# Editing a minibinder against ribosomal protein uS9c

The target was small ribosomal subunit protein uS9c from Ochrophyta: MNNKNQTNSDVYGIGRKKEATAIVYLVPFSEVTSQVNCEVNGQKADSYFQQNFTYLNQITLPLKKVKLEKKYKIIANVKGGGLTGQADSIRLAIARALCKIDKVNFRPILKFEGFLKRDARIKERRKYGLKKARKASQYSKR

The starting design was a 63-residue minibinder: DEKEAYVMRILEEGLELIAIFARQSLKRAKEEGSKEDYRHALRQIGEAYDEHMGIVEEEAADQ

The two are predicted to dock like this:
Amino acid sequence: MNNKNQTNSDVYGIGRKKEATAIVYLVPFSEVTSQVNCEVNGQKADSYFQQNFTYLNQITLPLKKVKLEKKYKIIANVKGGGLTGQADSIRLAIARALCKIDKVNFRPILKFEGFLKRDARIKERRKYGLKKARKASQYSKR
Amino acid sequence: DEKEAYVMRILEEGLELIAIFARQSLKRAKEEGSKEDYRHALRQIGEAYDEHMGIVEEEAADQ
């Protein structure tokens, strides 16, 4: 029986949206409270986002869709951008971390919901033309 | 110039984030105390470095 990630259970994800980059650490947590256990930059997420529950709901949605909400403590660190970009970056990072837990079962769900989308403008360009970008310099001389 | 400054900022931000992540990972490994926890933490730090460098290359190519 093969396991890639059996030891435990701490997983991380990185996400960048707009001008914000986030690294998220998911730590297994057996707390049975009704509150989401989430820290951002060393603060409780409620305080960090100034009690704007829209950001908290967006961040925790990937965990909810794979039915793991409240089974993990979320420790996020984020730099750059504004609060909206930071929340988006954290959500992407969480989705990527969840894929590391169980790619076979979680990735299809997270991809269908759109939580693994990156900045579409930049990613489409990079994904399509990896090698052709710089060598095709313009050489119309004459 | 402008794009070099932008790439340098992304590098600096990533370095700061990865340093914070490494300290958190070390603290967790010390709490768990096993050799496997230390090896797991080191693997994750290396993977985070590789992932961030991929992001930097993508941003640099878009400039």

The binder laid two helices across the target's strands. Helix 1 covered target Thr21, Ile23, Tyr25 and Asn77 through Lys79, helix 2 met target Tyr12 and Ile14, and both reached target Arg16.

All structures and binding changes here were computed, and none was checked by experiment. Each mutant was built on the current lead, the best design up to that point, and compared with it.

## Ile10Asn

Binder Ile10, on helix 1, rested against target Arg16. I'd call Ile10Asn a predicted loser for binding. Asparagine hydrogen-bonded to that arginine, but binder Glu13 lost contact with target Lys79. The new bond probably could not replace isoleucine's nonpolar packing.

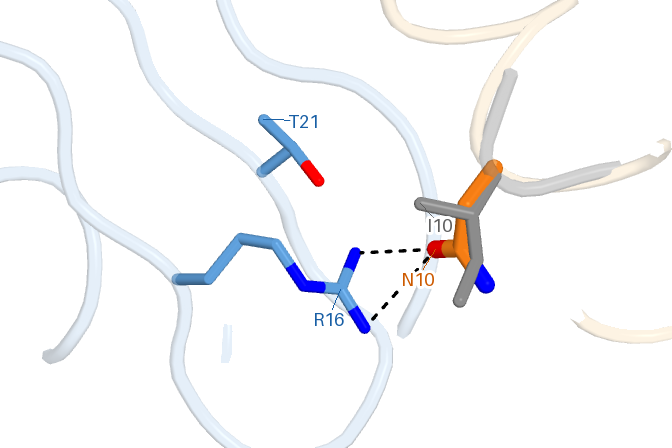
Ile10Asn beside target Arg16 and Thr21, with the old side chain gray, the new one orange and target residues blue. Dashes in these pictures mark polar contacts in a single prediction; the text follows the consensus of the predictions, so the two can differ.

## Glu58Gln

Binder Glu58, on helix 2, had no lasting contact with the target. The Glu58Gln variant looked like neither a better nor a worse binder than the current lead in the prediction. Glutamine found no partner either, which may explain why removing the charge mattered little.

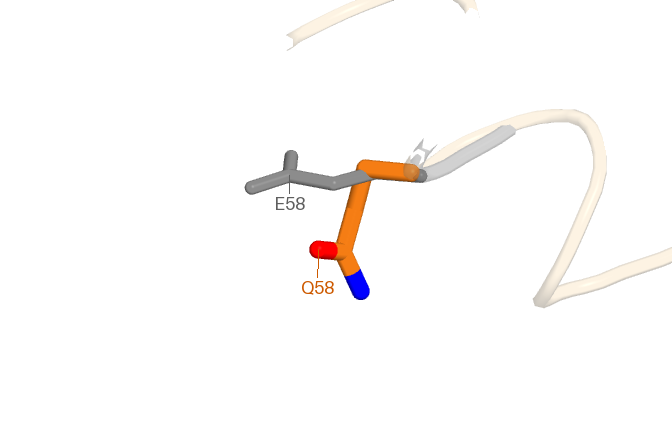
Glu58Gln, with the old binder laid onto the new pose and no target residue near enough to draw.

## Ala61Glu

Binder Ala61, near the end of helix 2, also lacked a steady partner. Ala61Glu seemed inconsequential for predicted binding. The glutamate stayed unengaged, although binder Glu36 and His40 picked up contacts with target Lys4 and Asn8, respectively.

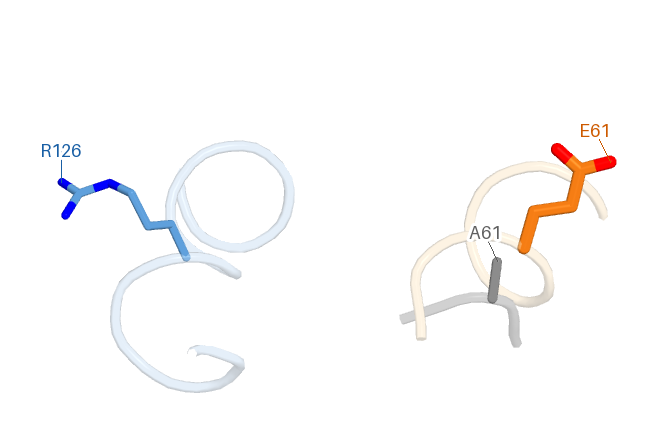
Ala61Glu near target Arg126.

## Glu13His

Binder Glu13, on helix 1, leaned on target Lys79. With Glu13His introduced, binding was expected to weaken. Histidine still touched the lysine, and binder Arg9 gained a salt bridge to target Glu19. The cost may have come from removing a negative charge beside a positive side chain.

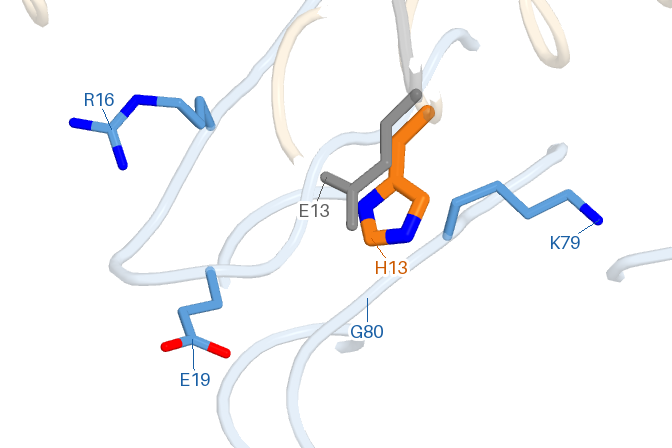
Glu13His with target Arg16, Glu19, Lys79 and Gly80.

## Leu17Phe

Binder Leu17, on helix 1, nestled among target Thr21, Ile23, Asn77, Val78 and Lys79. I'd call Leu17Phe a heavy loser for predicted binding. The mutant could not be placed reliably on the target, so its contacts were uncertain. A rigid ring plausibly fitted this patch less well than leucine.

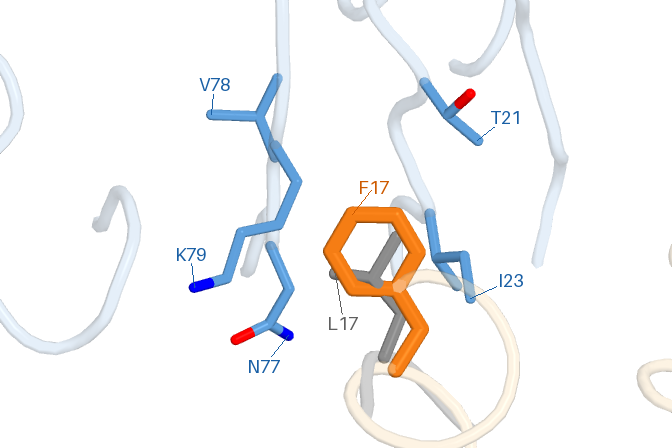
Leu17Phe among target Thr21, Ile23, Asn77, Val78 and Lys79.

## Asp62Ala

Binder Asp62, at the end of helix 2, only grazed target Arg126. The Asp62Ala variant looked like a better binder in the prediction and became the current lead. Alanine brushed target Ile122, and binder His40 gained contact with target Asn8. Alanine suits helices better than aspartate does, which may have helped, but these light contacts did not settle the cause.

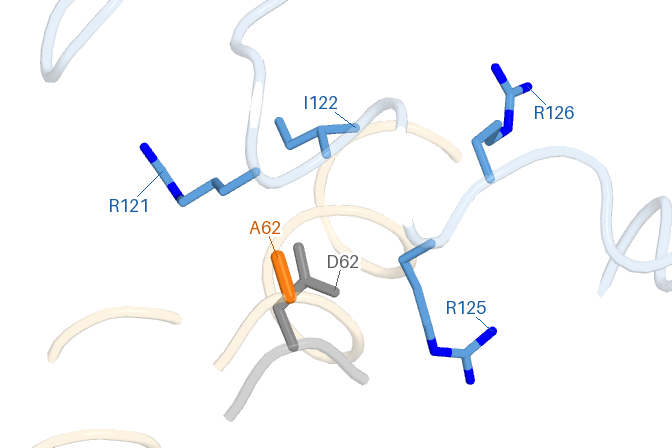
Asp62Ala with target Arg121, Ile122, Arg125 and Arg126.

## Glu58Gln, with Ala62 in place

In the current lead, binder Glu58 now formed a salt bridge with target Arg118. In this setting, Glu58Gln seemed to make little difference to computed binding. Glutamine hydrogen-bonded to the same arginine, perhaps an adequate substitute, while binder Ile55 and Glu59 stopped packing against target Arg16.

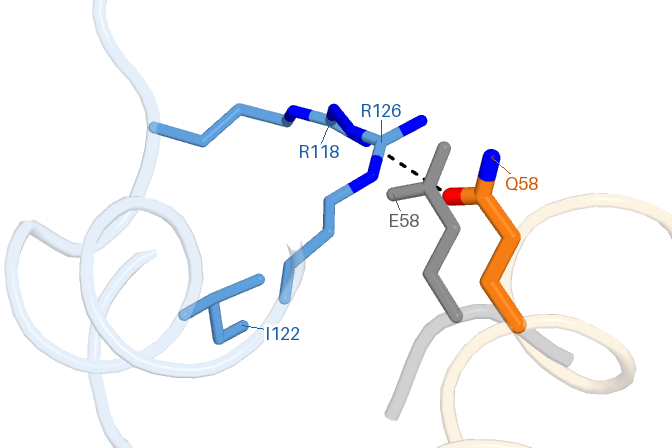
Glu58Gln with target Arg118, Ile122 and Arg126.

## His52Phe

Binder His52, on helix 2, made glancing contact with target Ile14. With His52Phe introduced, binding was predicted to stay about the same. Phenylalanine only skimmed target Ile14 and Thr21, so it probably buried too little surface to matter.

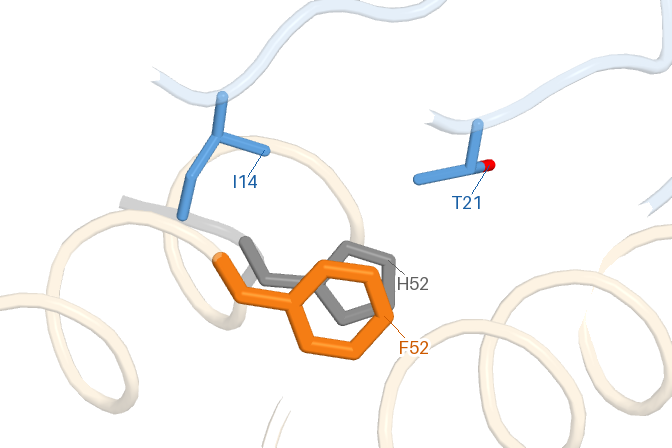
His52Phe near target Ile14 and Thr21.

## Ile10Lys

Ile10Lys put a positive charge where the binder's isoleucine lay against target Arg16. I'd call it a loser for modelled binding. Lysine made a salt bridge and a backbone hydrogen bond with target Glu19, but it also stayed against the arginine. Repulsion and the loss of isoleucine's compact, nonpolar shape likely outweighed those bonds.

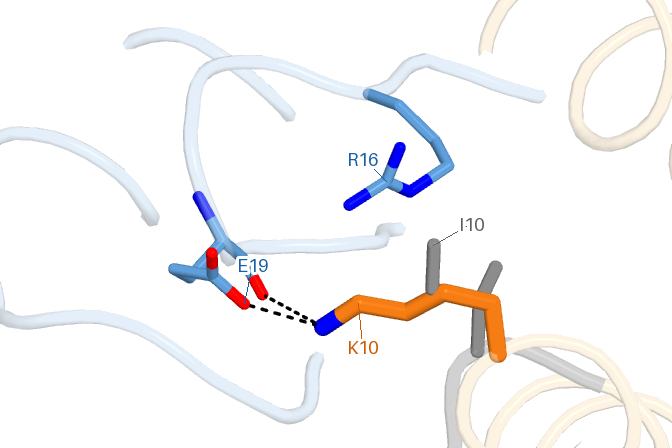
Ile10Lys with target Arg16 and Glu19.

## Glu16Trp

Binder Glu16, on helix 1, lay along target Lys79 and formed a salt bridge with it. The Glu16Trp variant looked like a far worse binder than the current lead in the prediction. The pose shifted, and tryptophan settled onto the target patch used by binder Leu17. Binder Tyr6 and Ile10 both let go of target Arg16. Losing the charge pair and displacing the helix probably both hurt.

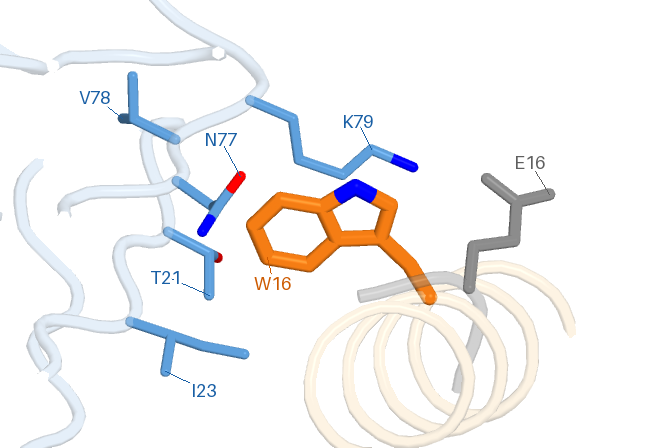
Glu16Trp with target Thr21, Ile23 and Asn77 through Lys79, the old binder laid onto the new pose.

## Ala61Lys

Binder Ala61 still had no consistent target contact. Placed in the current lead, Ala61Lys seemed inconsequential for predicted binding. Lysine found no partner, and binder Glu58 lost its salt bridge to target Arg118. Tolerance of either charge suggested that position 61 contributed little.

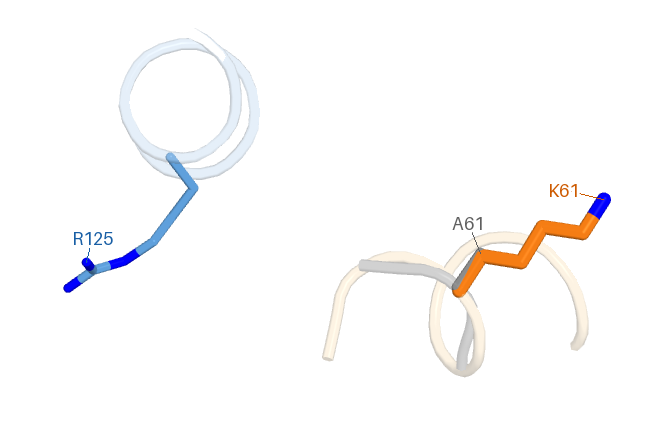
Ala61Lys near target Arg125.

## Gln44Val

Binder Gln44, on helix 2, sat against target Tyr12. With Gln44Val introduced, binding was expected to weaken. Valine touched the same tyrosine, so the contacts gave no clear explanation. Its short reach or poorer fit to a helix may have been responsible.

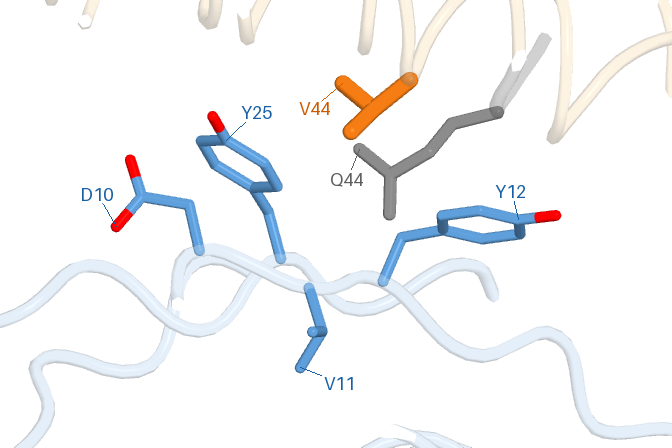
Gln44Val with target Asp10, Val11, Tyr12 and Tyr25.

## Glu59Gly

Binder Glu59, on helix 2, held target Arg16 through packing and a salt bridge. I'd call Glu59Gly a major loser for predicted binding. Glycine made no lasting contact, and binder Tyr6 lost its hydrogen bond to that arginine too. Besides removing a likely anchor, glycine may have loosened the helix.

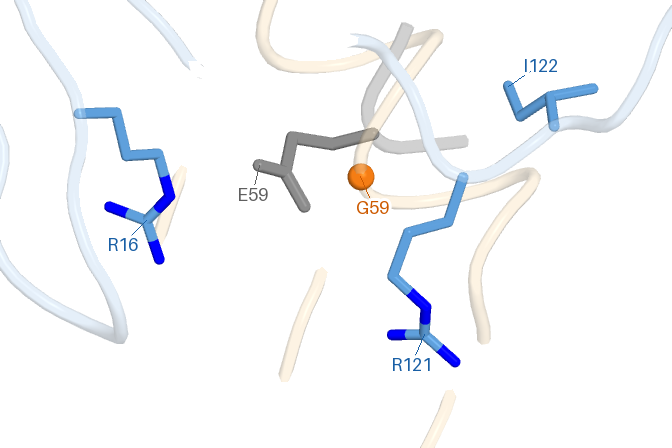
Glu59Gly with target Arg16, Arg121 and Ile122.

## Glu47Val

Binder Glu47, on helix 2, met target Tyr12 through packing and a backbone hydrogen bond. In the prediction, the Glu47Val variant looked like a much worse binder than the current lead. Valine hardly reached the tyrosine, and the bond disappeared. New hydrogen bonds elsewhere, including one from binder Ser25 to target Tyr25, apparently could not compensate.

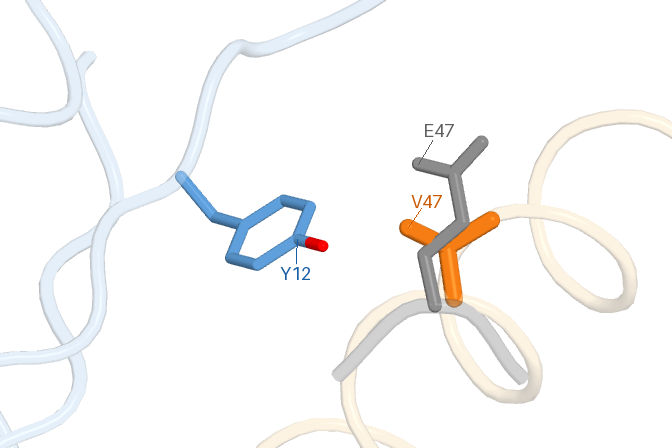
Glu47Val beside target Tyr12.

## Ile10Tyr

Ile10Tyr placed an aromatic ring where the binder's isoleucine touched target Arg16. The edit seemed strongly unfavorable to computed binding. Tyrosine kept that contact and added a hydrogen bond to the backbone of target Lys18. As with asparagine and lysine, extra polar bonding appeared to be worth less than isoleucine's fit.

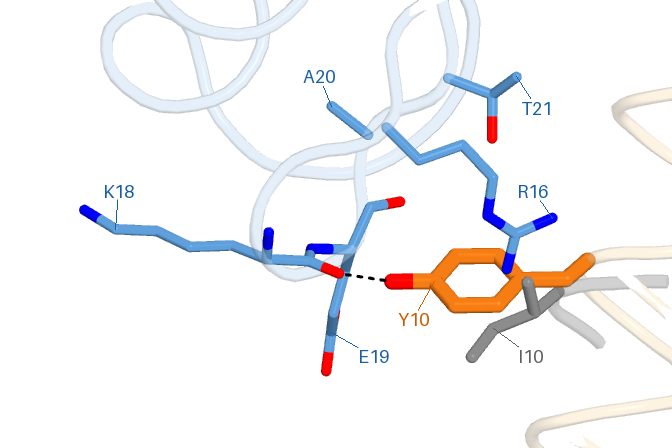
Ile10Tyr with target Arg16 and Lys18 through Thr21.

## Glu32Leu

Binder Glu32, late in helix 1, had no regular partner on the target. With Glu32Leu introduced, binding was predicted to improve, and the edit joined Asp62Ala in the current lead. Leucine had no steady partner either, and binder His40 lost contact with target Asn8, so the contacts did not explain the gain.

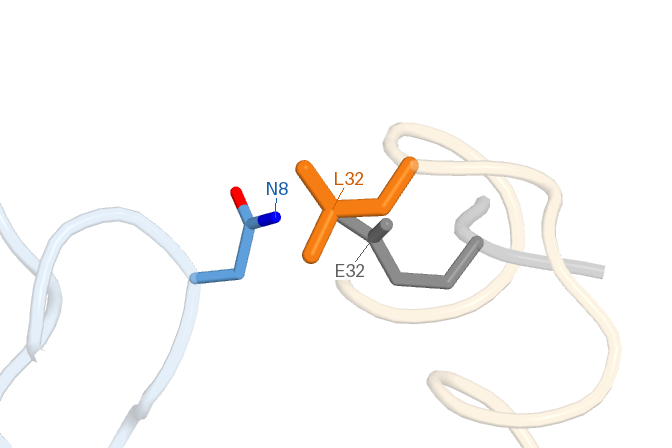
Glu32Leu near target Asn8.

## Gln44Met

Binder Gln44 still rested on target Tyr12. I'd call Gln44Met a predicted winner for binding, and it was carried into the current lead. Methionine spread across target Asp10, Val11, Tyr12 and Tyr25. Binder Ser25 also reached target Tyr25, while binder Leu32 and His40 met target Asn8. A long, flexible, nonpolar chain probably filled this space better than polar glutamine or short valine.

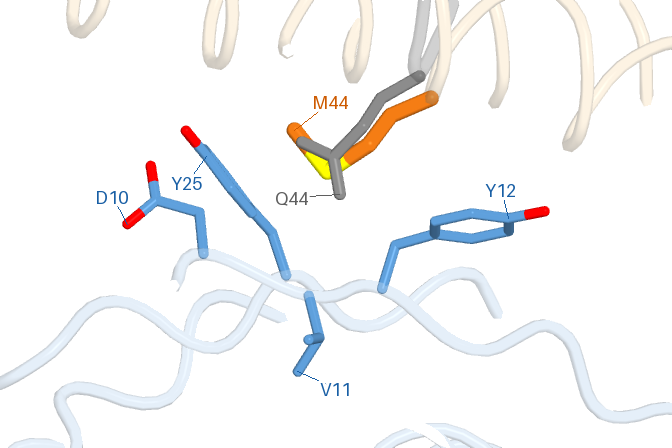
Gln44Met with target Asp10, Val11, Tyr12 and Tyr25.

## Phe21Ser

Binder Phe21, on helix 1, pressed against target Tyr12, Ile23 and Tyr25. The Phe21Ser variant looked like a worse binder than the current lead in the prediction. The new residue hydrogen-bonded to target Tyr12 and Asn77 but missed target Tyr25, and binder Leu17 and Ile18 lost contact with target Ile23. Removing the ring likely left this hydrophobic cluster underfilled.

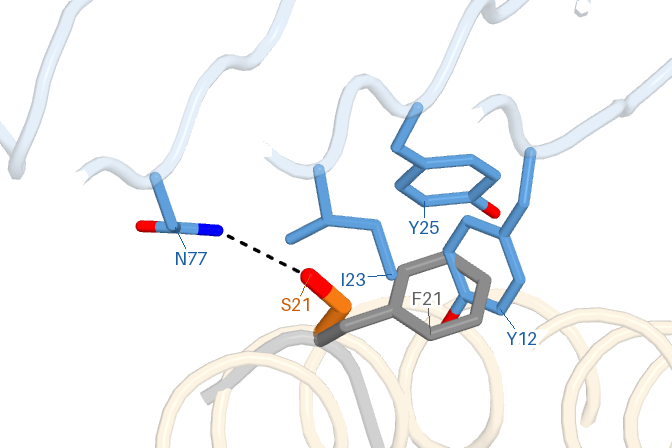
Phe21Ser with target Tyr12, Ile23, Tyr25 and Asn77.

## Leu17Trp

Binder Leu17 still occupied the patch formed by target Thr21, Ile23 and Asn77 through Lys79. Placed in the current lead, Leu17Trp seemed highly unfavorable to predicted binding. Tryptophan traded target Val78 for Ile14, while binder Glu16 stopped packing against target Lys79 and binder Ile18 left target Ile23. Together with the phenylalanine result, this suggested too little room for an aromatic ring.

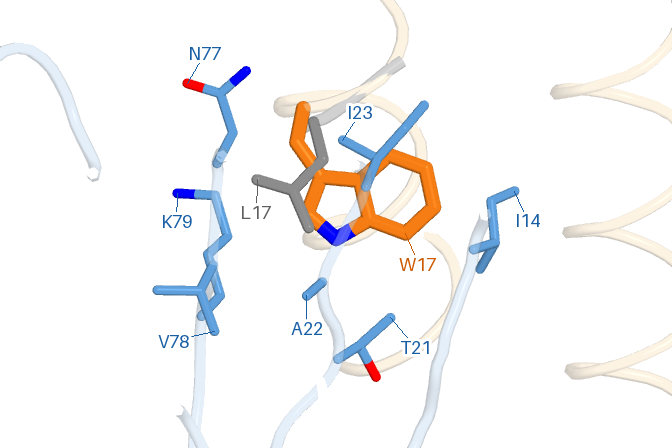
Leu17Trp with target Ile14, Thr21 through Ile23, and Asn77 through Lys79.

## The final design: Glu32Leu/Gln44Met/Asp62Ala

The best design overall carried Glu32Leu/Gln44Met/Asp62Ala: DEKEAYVMRILEEGLELIAIFARQSLKRAKELGSKEDYRHALRMIGEAYDEHMGIVEEEAAAQ

It was predicted to bind far better than the start, and its interface was modelled with confidence.

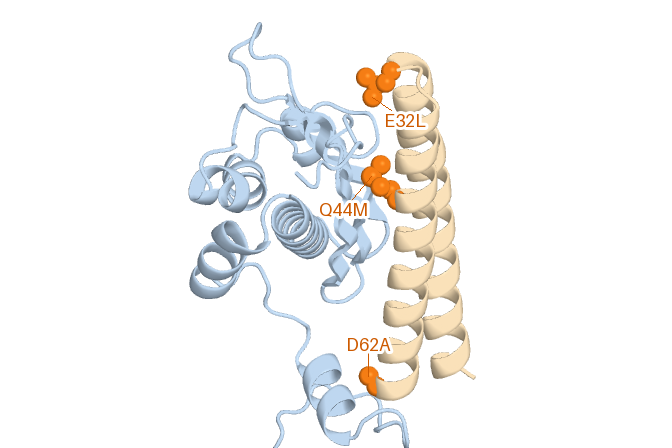
The whole final complex, with the target pale blue, the binder pale orange and the Glu32Leu/Gln44Met/Asp62Ala side chains as orange spheres.

## What this target wants from a binder

The predictions favored a closely fitted nonpolar center on the target's strands. That meant leucine at binder position 17 against target Ile23 and its neighbors, with phenylalanine at 21 and methionine at 44 against target Tyr12 and Tyr25. Glutamate at binder position 47 also served that first tyrosine far better than valine did.

Around the center, they favored acidic side chains facing basic ones: binder Glu13 and Glu16 at target Lys79, and binder Glu59 at target Arg16. Beside that arginine, isoleucine was the best residue tried at binder position 10. Binder positions 52, 58 and 61 tolerated the edits tested, while Leu32 and Ala62 were preferred to acidic residues for less certain reasons.

The predictions argued against aromatic bulk at binder positions 10, 16 and 17, against shortening the side chains at 21, 44, 47 and 59, and against giving up a good nonpolar fit for an extra hydrogen bond.